# Side-chain substitutions in a minibinder against a Deinococcus DNA-binding protein

The target is a DNA-binding protein from Deinococcus, possibly a single domain of it.

Target sequence: MTTHSDYRFPSGEPVPPIMTVADVVRWLGISRDAVYDAIQTGDLPCRKLTRRQYLVTPQAVMAWLEPK

Starting binder: SFLERIKRLLREGNSREAFRELARALEDLAEGTSTTTTEEVERAIAFFLRRNGTSPRDTRRYVRNYRAYRRNGQARMAAPIIIGIAARALRRAA

A model of the two together, with the target as the first chain:
């Protein structure tokens, strides 16, 4: 059985398996504009629902943060 | 000291080397193999972020969140978050 990442907000609450931009901001503490910028450049994989509504996985966020 | 080494590297313009040493220290803390204290690494994070254009308010928030993750036993998750934030700060400052 592989060890699953137990991702949590700073409050200690588990992050949802599908995150909005607001969830990413709350999780990382970075600005909303930084997240949108990463989405628009393609650096953060996401699913676009509507005009500024995006869904991302915590795994995609962590991959995005990996230093190059 | 580790903090003084990071400060020296940044003053010398060796920001990428300072980042690499900071990232290694954060990874070592997460793995429980660090010879540098948590407090000293946290101070080094703060200095690095401020030197690379992160506001005082954002710097305090990032360090506070990192400390919260460590207290909650989430150091392995927290390391790549703060390393990624630092890497981004370095890229934007360049």
């Amino acid at each position: 059985m592989t060890t699953h990442s137990d991702y949590r907000f700073p409050s200690g609450e588990p992050v949802p398996p599908i995150m909005t931009v607001a969830d990413v901001v709350r999780w990382l503490g970075i600005s909303r504009d930084a997240v949108y910028d990463a989405i628009q450049t393609g650096d953060l994989p996401c699913r676009k629902l509507t005009r500024r509504q995006y869904l991302v996985t915590p795994q995609a966020v962590m991959a995005w943060l990996e230093p190059k | 000291s580790f903090l003084e080494r990071i400060k020296r590297l940044l003053r010398e313009g060796n920001s990428r080397e300072a980042f690499r040493e900071l990232a290694r220290a954060l990874e070592d803390l997460a793995e429980g193999t660090s010879t540098t204290t948590t407090e000293e690494v946290e101070r080094a994070i703060a200095f690095f972020l401020r030197r690379n254009g992160t506001s005082p308010r954002d710097t305090r928030r990032y360090v506070r969140n990192y400390r919260a993750y460590r207290r909650n036993g989430q150091a392995r998750m927290a390391a790549p978050i703060i390393i990624g934030i630092a890497a981004r700060a370095l890229r934007r400052a360049a």

None of these binders has been made or assayed, so all structures and outcomes are predictions.

## Round 1

Binder Arg61, in helix 4, lies against target Gly29 and hydrogen-bonds to its backbone. What follows from changing arginine 61 to methionine?

Result: The substitution is disfavored by the calculation. Met61 still rests on Gly29, but its side chain cannot donate a hydrogen bond, which probably explains the setback.

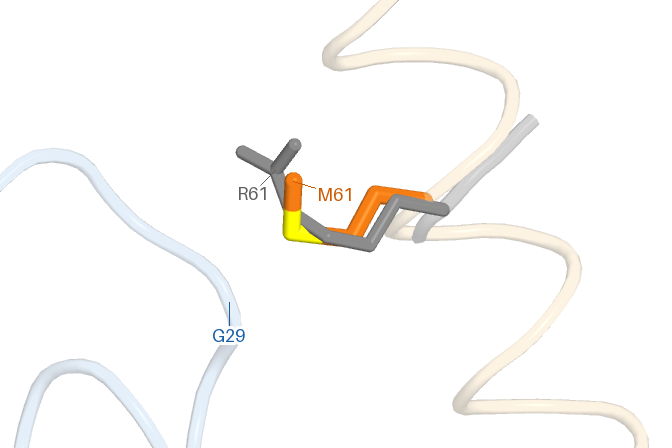
Arginine 61 to methionine beside target Gly29, with the old side chain gray, the new one orange and the target blue. Throughout, dashed lines are the polar contacts of just the one model drawn; a bond that most other predictions lack is treated as absent in the text.

## Round 2

Also in helix 4, binder Tyr62 covers target Gly29 and Ile30. How does tyrosine 62 to isoleucine fare?

Result: The calculation favors it, and Ile62 enters the parent sequence, the basis for further substitutions. It only grazes target Leu28, Gly29 and Ile30, but binder Asn72 gains a hydrogen bond to the target's Pro10 backbone, and binder Arg88 meets target Ala34. A smaller side chain may let the helices settle better.

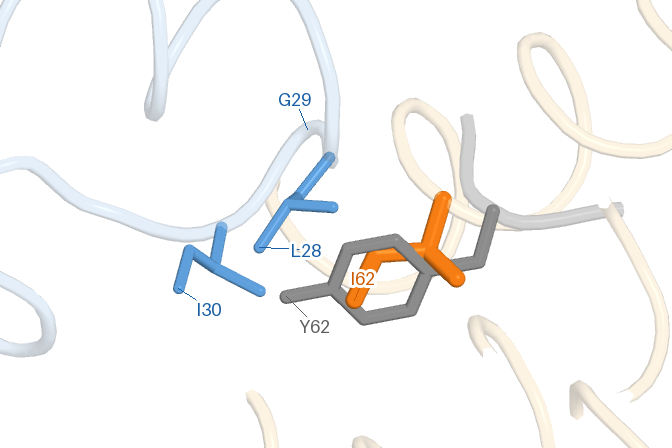
Tyrosine 62 to isoleucine, with target Leu28, Gly29 and Ile30.

## Round 3

Farther along helix 4, binder Tyr69 rests on target Pro10 and hydrogen-bonds to the target's Trp27 backbone. What does tyrosine 69 to isoleucine do?

Result: This change is disfavored. Ile69 hardly reaches either residue, and binder Met77 loses target Trp27, although binder Asn65 gains hydrogen bonds to the target backbone. Isoleucine, branched close to its own backbone, may fill the ring's space poorly.

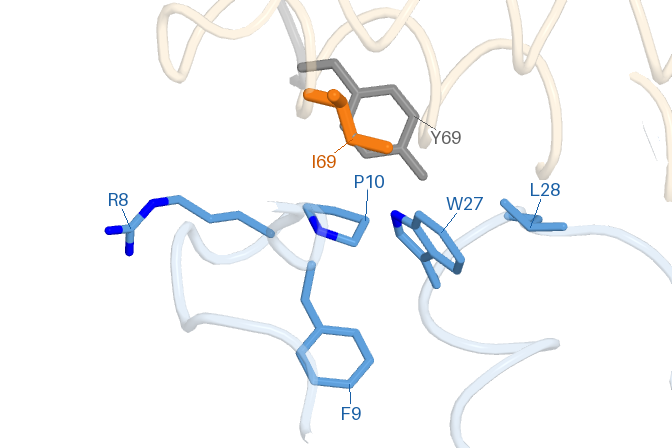
Tyrosine 69 to isoleucine, near target Phe9, Pro10 and Trp27.

## Round 4

Binder Asn65 touches target Pro10 from helix 4. What is the effect of asparagine 65 to arginine?

Result: It is strongly disfavored by the calculation. Arg65 keeps that contact and hydrogen-bonds to the backbone of target Val25 and Arg26, but binder Arg61 loses its bond to target Gly29. The long side chain may make its new bonds at the expense of a more valuable one.

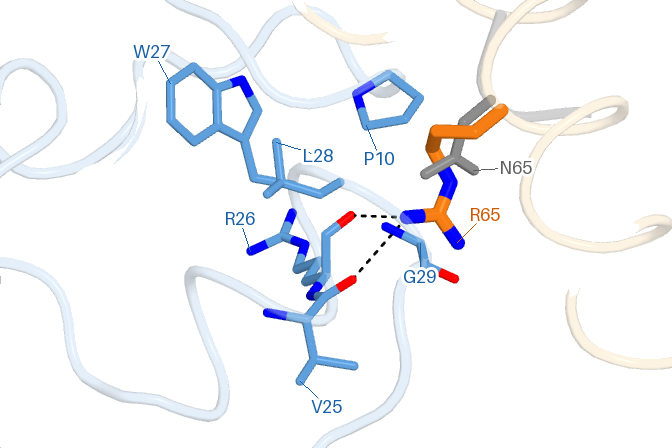
Asparagine 65 to arginine, with target Pro10, Val25, Arg26 and Gly29.

## Round 5

From helix 2, binder Phe19 leans on target Pro67. How does phenylalanine 19 to valine compare with the parent sequence?

Result: The calculation rates them about equally, and Phe19 stays. Val19 has no lasting target contact, while binder Asn65 and Tyr69 gain hydrogen bonds to the target backbone. The ring's contact appears dispensable or easily offset.

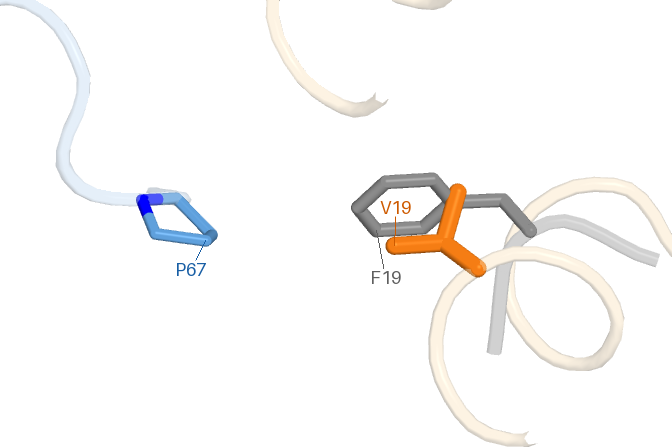
Phenylalanine 19 to valine, with target Pro67.

## Round 6

Binder Pro80, in helix 5, sits against target Met62. What happens on changing proline 80 to phenylalanine?

Result: The calculation disfavors it. Phe80 reaches target Met62, Leu65 and Glu66, but binder Met77 and Ile81 lose target Trp27, and Ile81 also loses Met62. The bulky ring probably props its neighbors away from their hydrophobic partners.

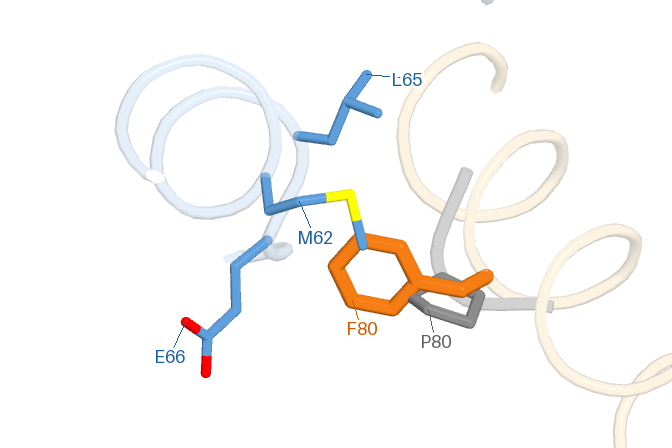
Proline 80 to phenylalanine, with target Met62, Leu65 and Glu66.

## Round 7

The parent sequence retains Tyr69, against target Pro10 and bonded to the target's Trp27 backbone. What about tyrosine 69 to leucine?

Result: The change is roughly neutral and is not carried forward. Leu69 gives up the hydrogen bond but, unlike isoleucine, stays on Pro10, while binder Asn65 bonds to the Trp27 backbone. Covering Pro10 may matter more than having a hydroxyl.

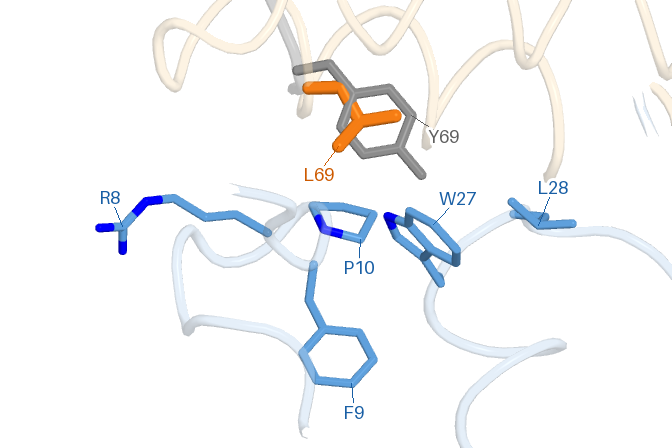
Tyrosine 69 to leucine, near target Phe9, Pro10 and Trp27.

## Round 8

Binder Arg61 contacts target Gly29 and donates a hydrogen bond to its backbone. How does arginine 61 to leucine fare?

Result: The calculation strongly disfavors it. Leu61 cannot form that bond and scarcely reaches Gly29. Losing the close contact as well may explain why it costs more than methionine.

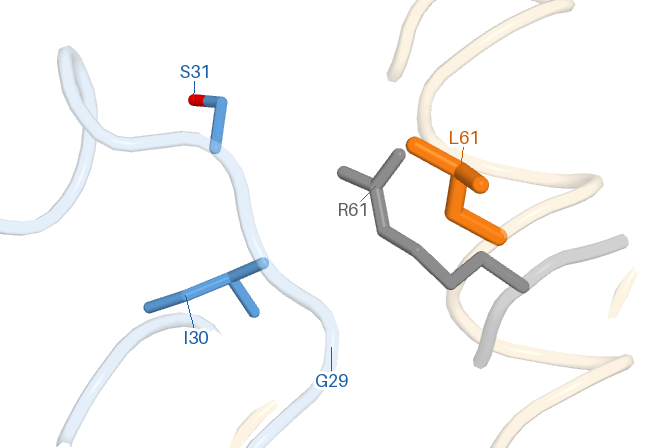
Arginine 61 to leucine, with target Gly29, Ile30 and Ser31.

## Round 9

With binder Arg61 still bonded to the target's Gly29 backbone, what comes of arginine 61 to phenylalanine?

Result: This too is strongly disfavored. Phe61 only brushes Gly29, and new hydrogen bonds from binder Asn65 do not compensate. The exposed backbone of this target loop seems to need a flexible donor more than hydrophobic bulk.

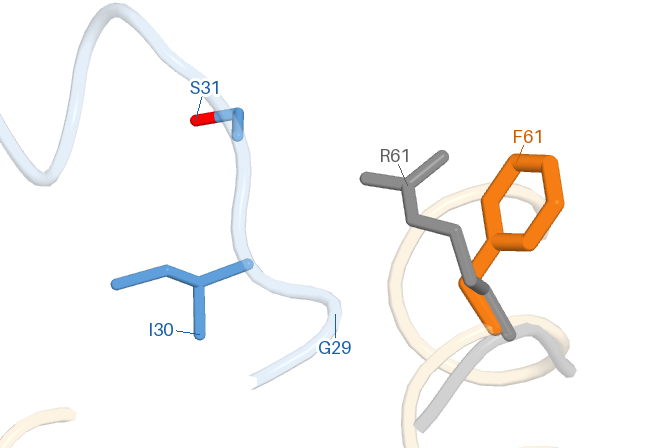
Arginine 61 to phenylalanine, with target Gly29, Ile30 and Ser31.

## Round 10

Binder Tyr69 spans the target's Pro10 ring and Trp27 backbone. What does tyrosine 69 to aspartate do?

Result: Aspartate is disfavored by the calculation. It merely skims target Arg8, Phe9 and Pro10. Binder Met77 loses target Trp27, and binder Ile81 loses target Leu28 and Leu65. A short, charged side chain probably suits this largely nonpolar patch poorly.

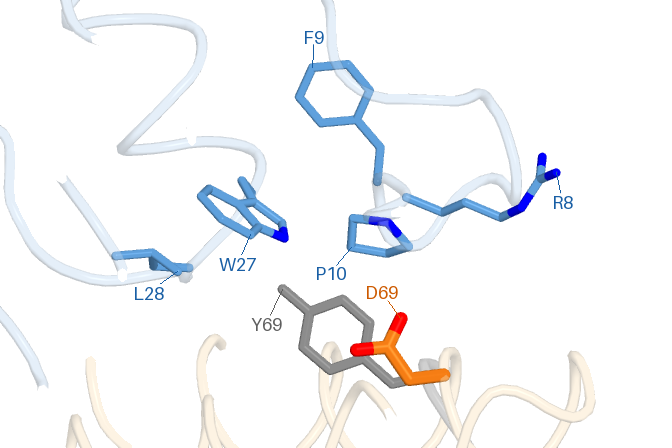
Tyrosine 69 to aspartate, near target Arg8, Phe9, Pro10 and Trp27.

## Round 11

Binder Phe19 lies on target Pro67. What is the effect of phenylalanine 19 to histidine?

Result: The calculation shows no real preference, so the parent sequence stands. His19 makes only glancing contact with Pro67. As with valine, this suggests that position 19 contributes little to predicted binding.

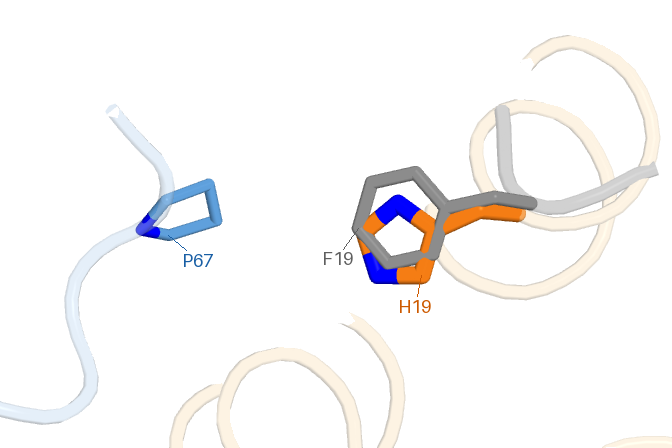
Phenylalanine 19 to histidine, with target Pro67.

## Round 12

Binder Ala87, in helix 5, just grazes target Pro67. How does alanine 87 to serine fare?

Result: Serine is favored by the calculation and joins the parent sequence. Ser87 settles against Pro67, while binder Tyr69 and Met77 pick up target Phe9 and Arg8, respectively. The slightly larger side chain may close a gap, as no hydrogen bond from its hydroxyl to the target appears.

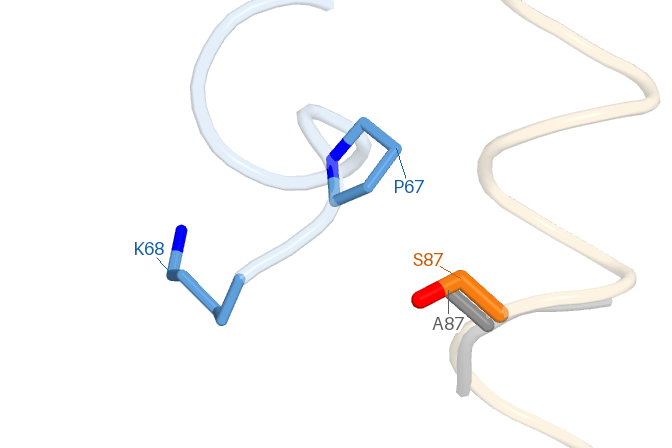
Alanine 87 to serine, with target Pro67 and Lys68.

## Round 13

Binder Asp58, in helix 4, is at the edge of contact with target Gly29 and Ser31. What follows from aspartate 58 to threonine?

Result: The calculation favors the substitution, which is carried forward. Thr58 rests on target Ile30 and binder Ile85 gains target Leu28, although binder Arg92 loses a salt bridge to target Asp37. Removing a negative charge beside the nonpolar Ile30 is a plausible reason.

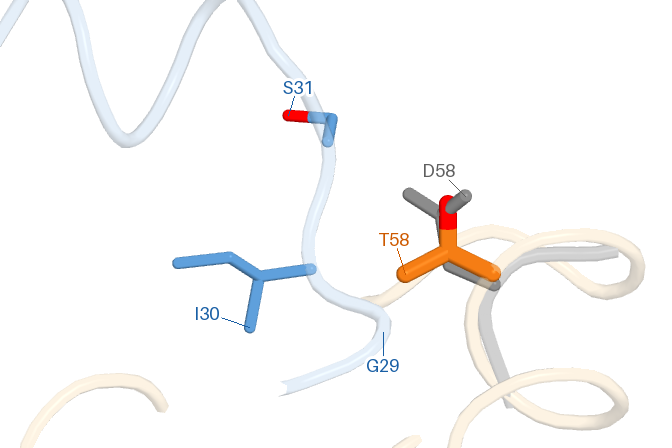
Aspartate 58 to threonine, with target Gly29, Ile30 and Ser31.

## Round 14

Binder Tyr69 now covers target Phe9 and Pro10 and hydrogen-bonds to the backbone of target Arg8 and Trp27. What about tyrosine 69 to histidine?

Result: Little changes in the calculation, and tyrosine is retained. His69 lacks those hydrogen bonds but stays on Phe9 and Pro10, while binder Asn65 bonds to the Trp27 backbone. As with leucine, preserved packing seems to be what counts.

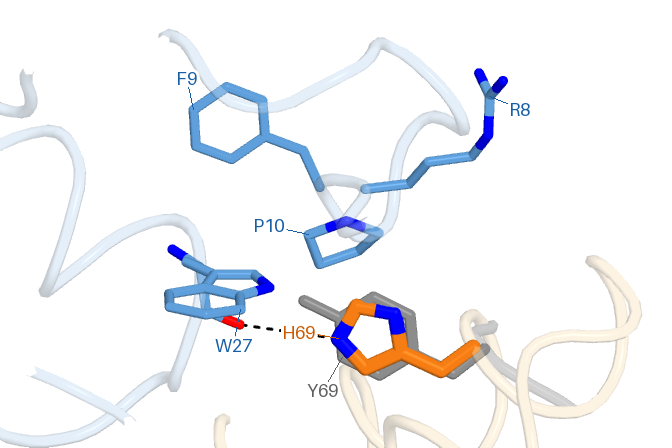
Tyrosine 69 to histidine, with target Arg8, Phe9, Pro10 and Trp27.

## Round 15

Binder Ser87 sits against target Pro67. What happens on changing serine 87 to asparagine?

Result: The change is disfavored. Asn87 still meets Pro67, so the local contacts do not explain the outcome. Farther away, binder Asn65 loses its hydrogen bond to the target's Arg26 backbone, perhaps because the larger amide shifts the binder.

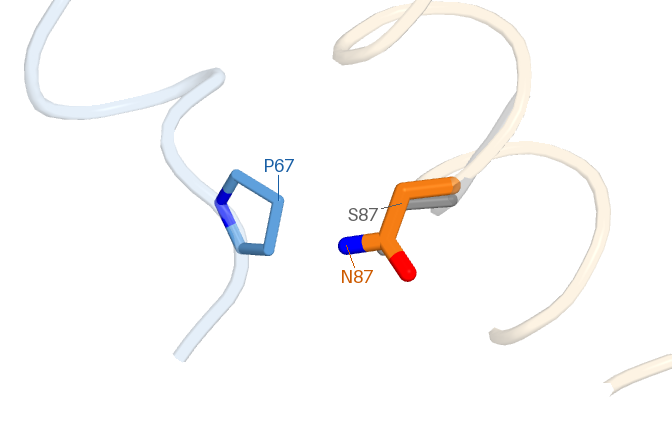
Serine 87 to asparagine, with target Pro67.

## Round 16

Binder Pro80 contacts target Met62. How does proline 80 to alanine compare?

Result: The two come out about level, and proline stays. Ala80 hardly reaches Met62, while binder Arg92 regains its salt bridge to target Asp37. This position seems to tolerate shrinking better than the bulk of phenylalanine.

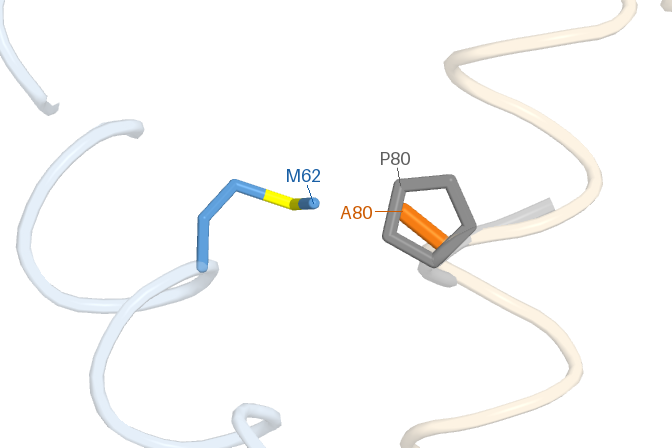
Proline 80 to alanine, with target Met62.

## Round 17

Binder Gly84, in helix 5, lightly brushes target Leu65. What does glycine 84 to tyrosine do?

Result: Tyrosine is strongly disfavored by the calculation. It lies against Leu65, while binder Asn65 loses its bond to the target's Arg26 backbone. These contacts hardly account for so large an effect, but the helix may pass too near the target to accommodate a ring.

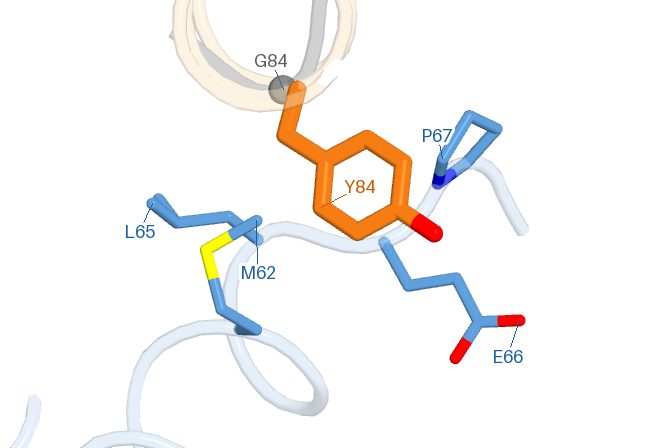
Glycine 84 to tyrosine, with target Met62, Leu65, Glu66 and Pro67.

## Round 18

Near the end of helix 5, binder Arg91 skims target Pro67 and Lys68. What is the effect of arginine 91 to glutamate?

Result: The calculation is essentially indifferent, and arginine remains. Glu91 only grazes Lys68 and forms no salt bridge with it. The position is probably too peripheral for charge reversal to matter.

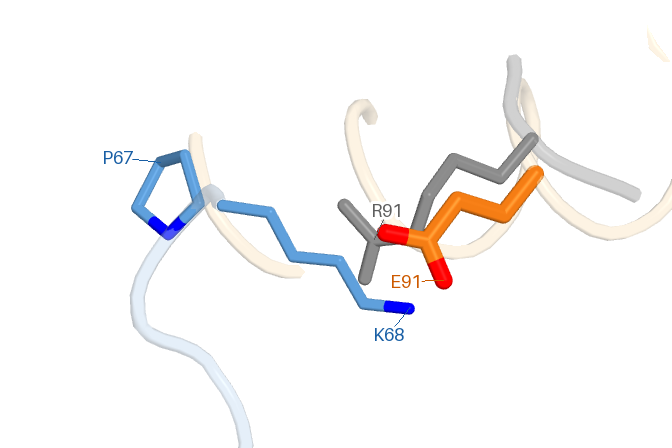
Arginine 91 to glutamate, with target Pro67 and Lys68.

## Round 19

Binder Thr58 rests on target Ile30. How does threonine 58 to histidine fare?

Result: It is neither favored nor disfavored, so threonine is kept. His58 contacts target Ser31 instead. Since these different side chains perform alike, the earlier gain may owe more to removing aspartate than to touching Ile30.

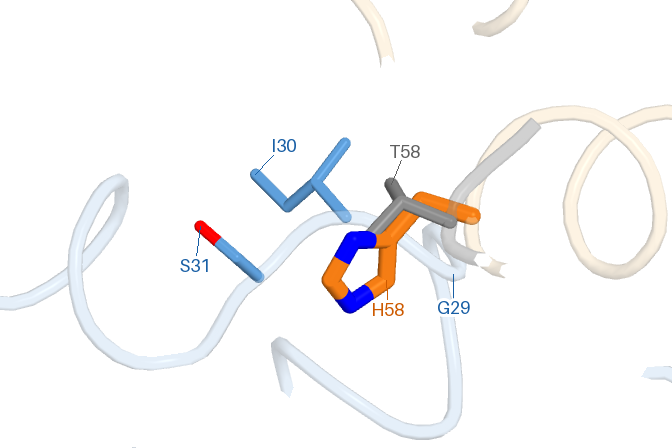
Threonine 58 to histidine, with target Gly29, Ile30 and Ser31.

## The final design

The best design combines tyrosine 62 to isoleucine, alanine 87 to serine and aspartate 58 to threonine. The calculation strongly favors it over the starting binder, and its interface is predicted with confidence.

Final binder: SFLERIKRLLREGNSREAFRELARALEDLAEGTSTTTTEEVERAIAFFLRRNGTSPRTTRRIVRNYRAYRRNGQARMAAPIIIGIASRALRRAA

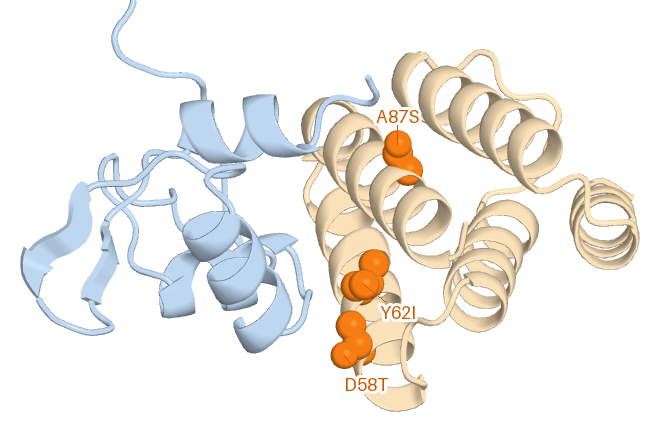
The whole final complex, with the target pale blue, the binder pale orange and the side chains that differ from the start as orange spheres.

## What this target wants from a binder

In the predictions, binder helix 4 engages the target's loops. They favor arginine at binder position 61, which in the final design hydrogen-bonds to the backbone of target Gly29 and Ile30. Nearby, they prefer isoleucine to tyrosine at 62, and threonine or histidine to aspartate at 58. Position 69 appears to need a side chain that covers target Pro10, as tyrosine, leucine and histidine do. Binder Asn65 and Asn72 add hydrogen bonds to the target backbone.

Helix 5 lays binder Met77, Ile81 and Ile85 across a hydrophobic surface that includes target Trp27, Leu28, Ile30 and Met62. These binder positions are never varied, but every substitution that separates Met77 from Trp27 is disfavored. The predictions favor small residues along the same helix: proline or alanine at 80, glycine at 84 and serine at 87. Binder positions 19 and 91 tolerate the substitutions tried.

The predictions argue against nonpolar replacements at binder position 61, arginine at 65, isoleucine or aspartate at 69, aromatic rings at 80 or 84, and asparagine at 87. Added contacts alone do not ensure better predicted binding, especially when a larger side chain disturbs interactions already in place.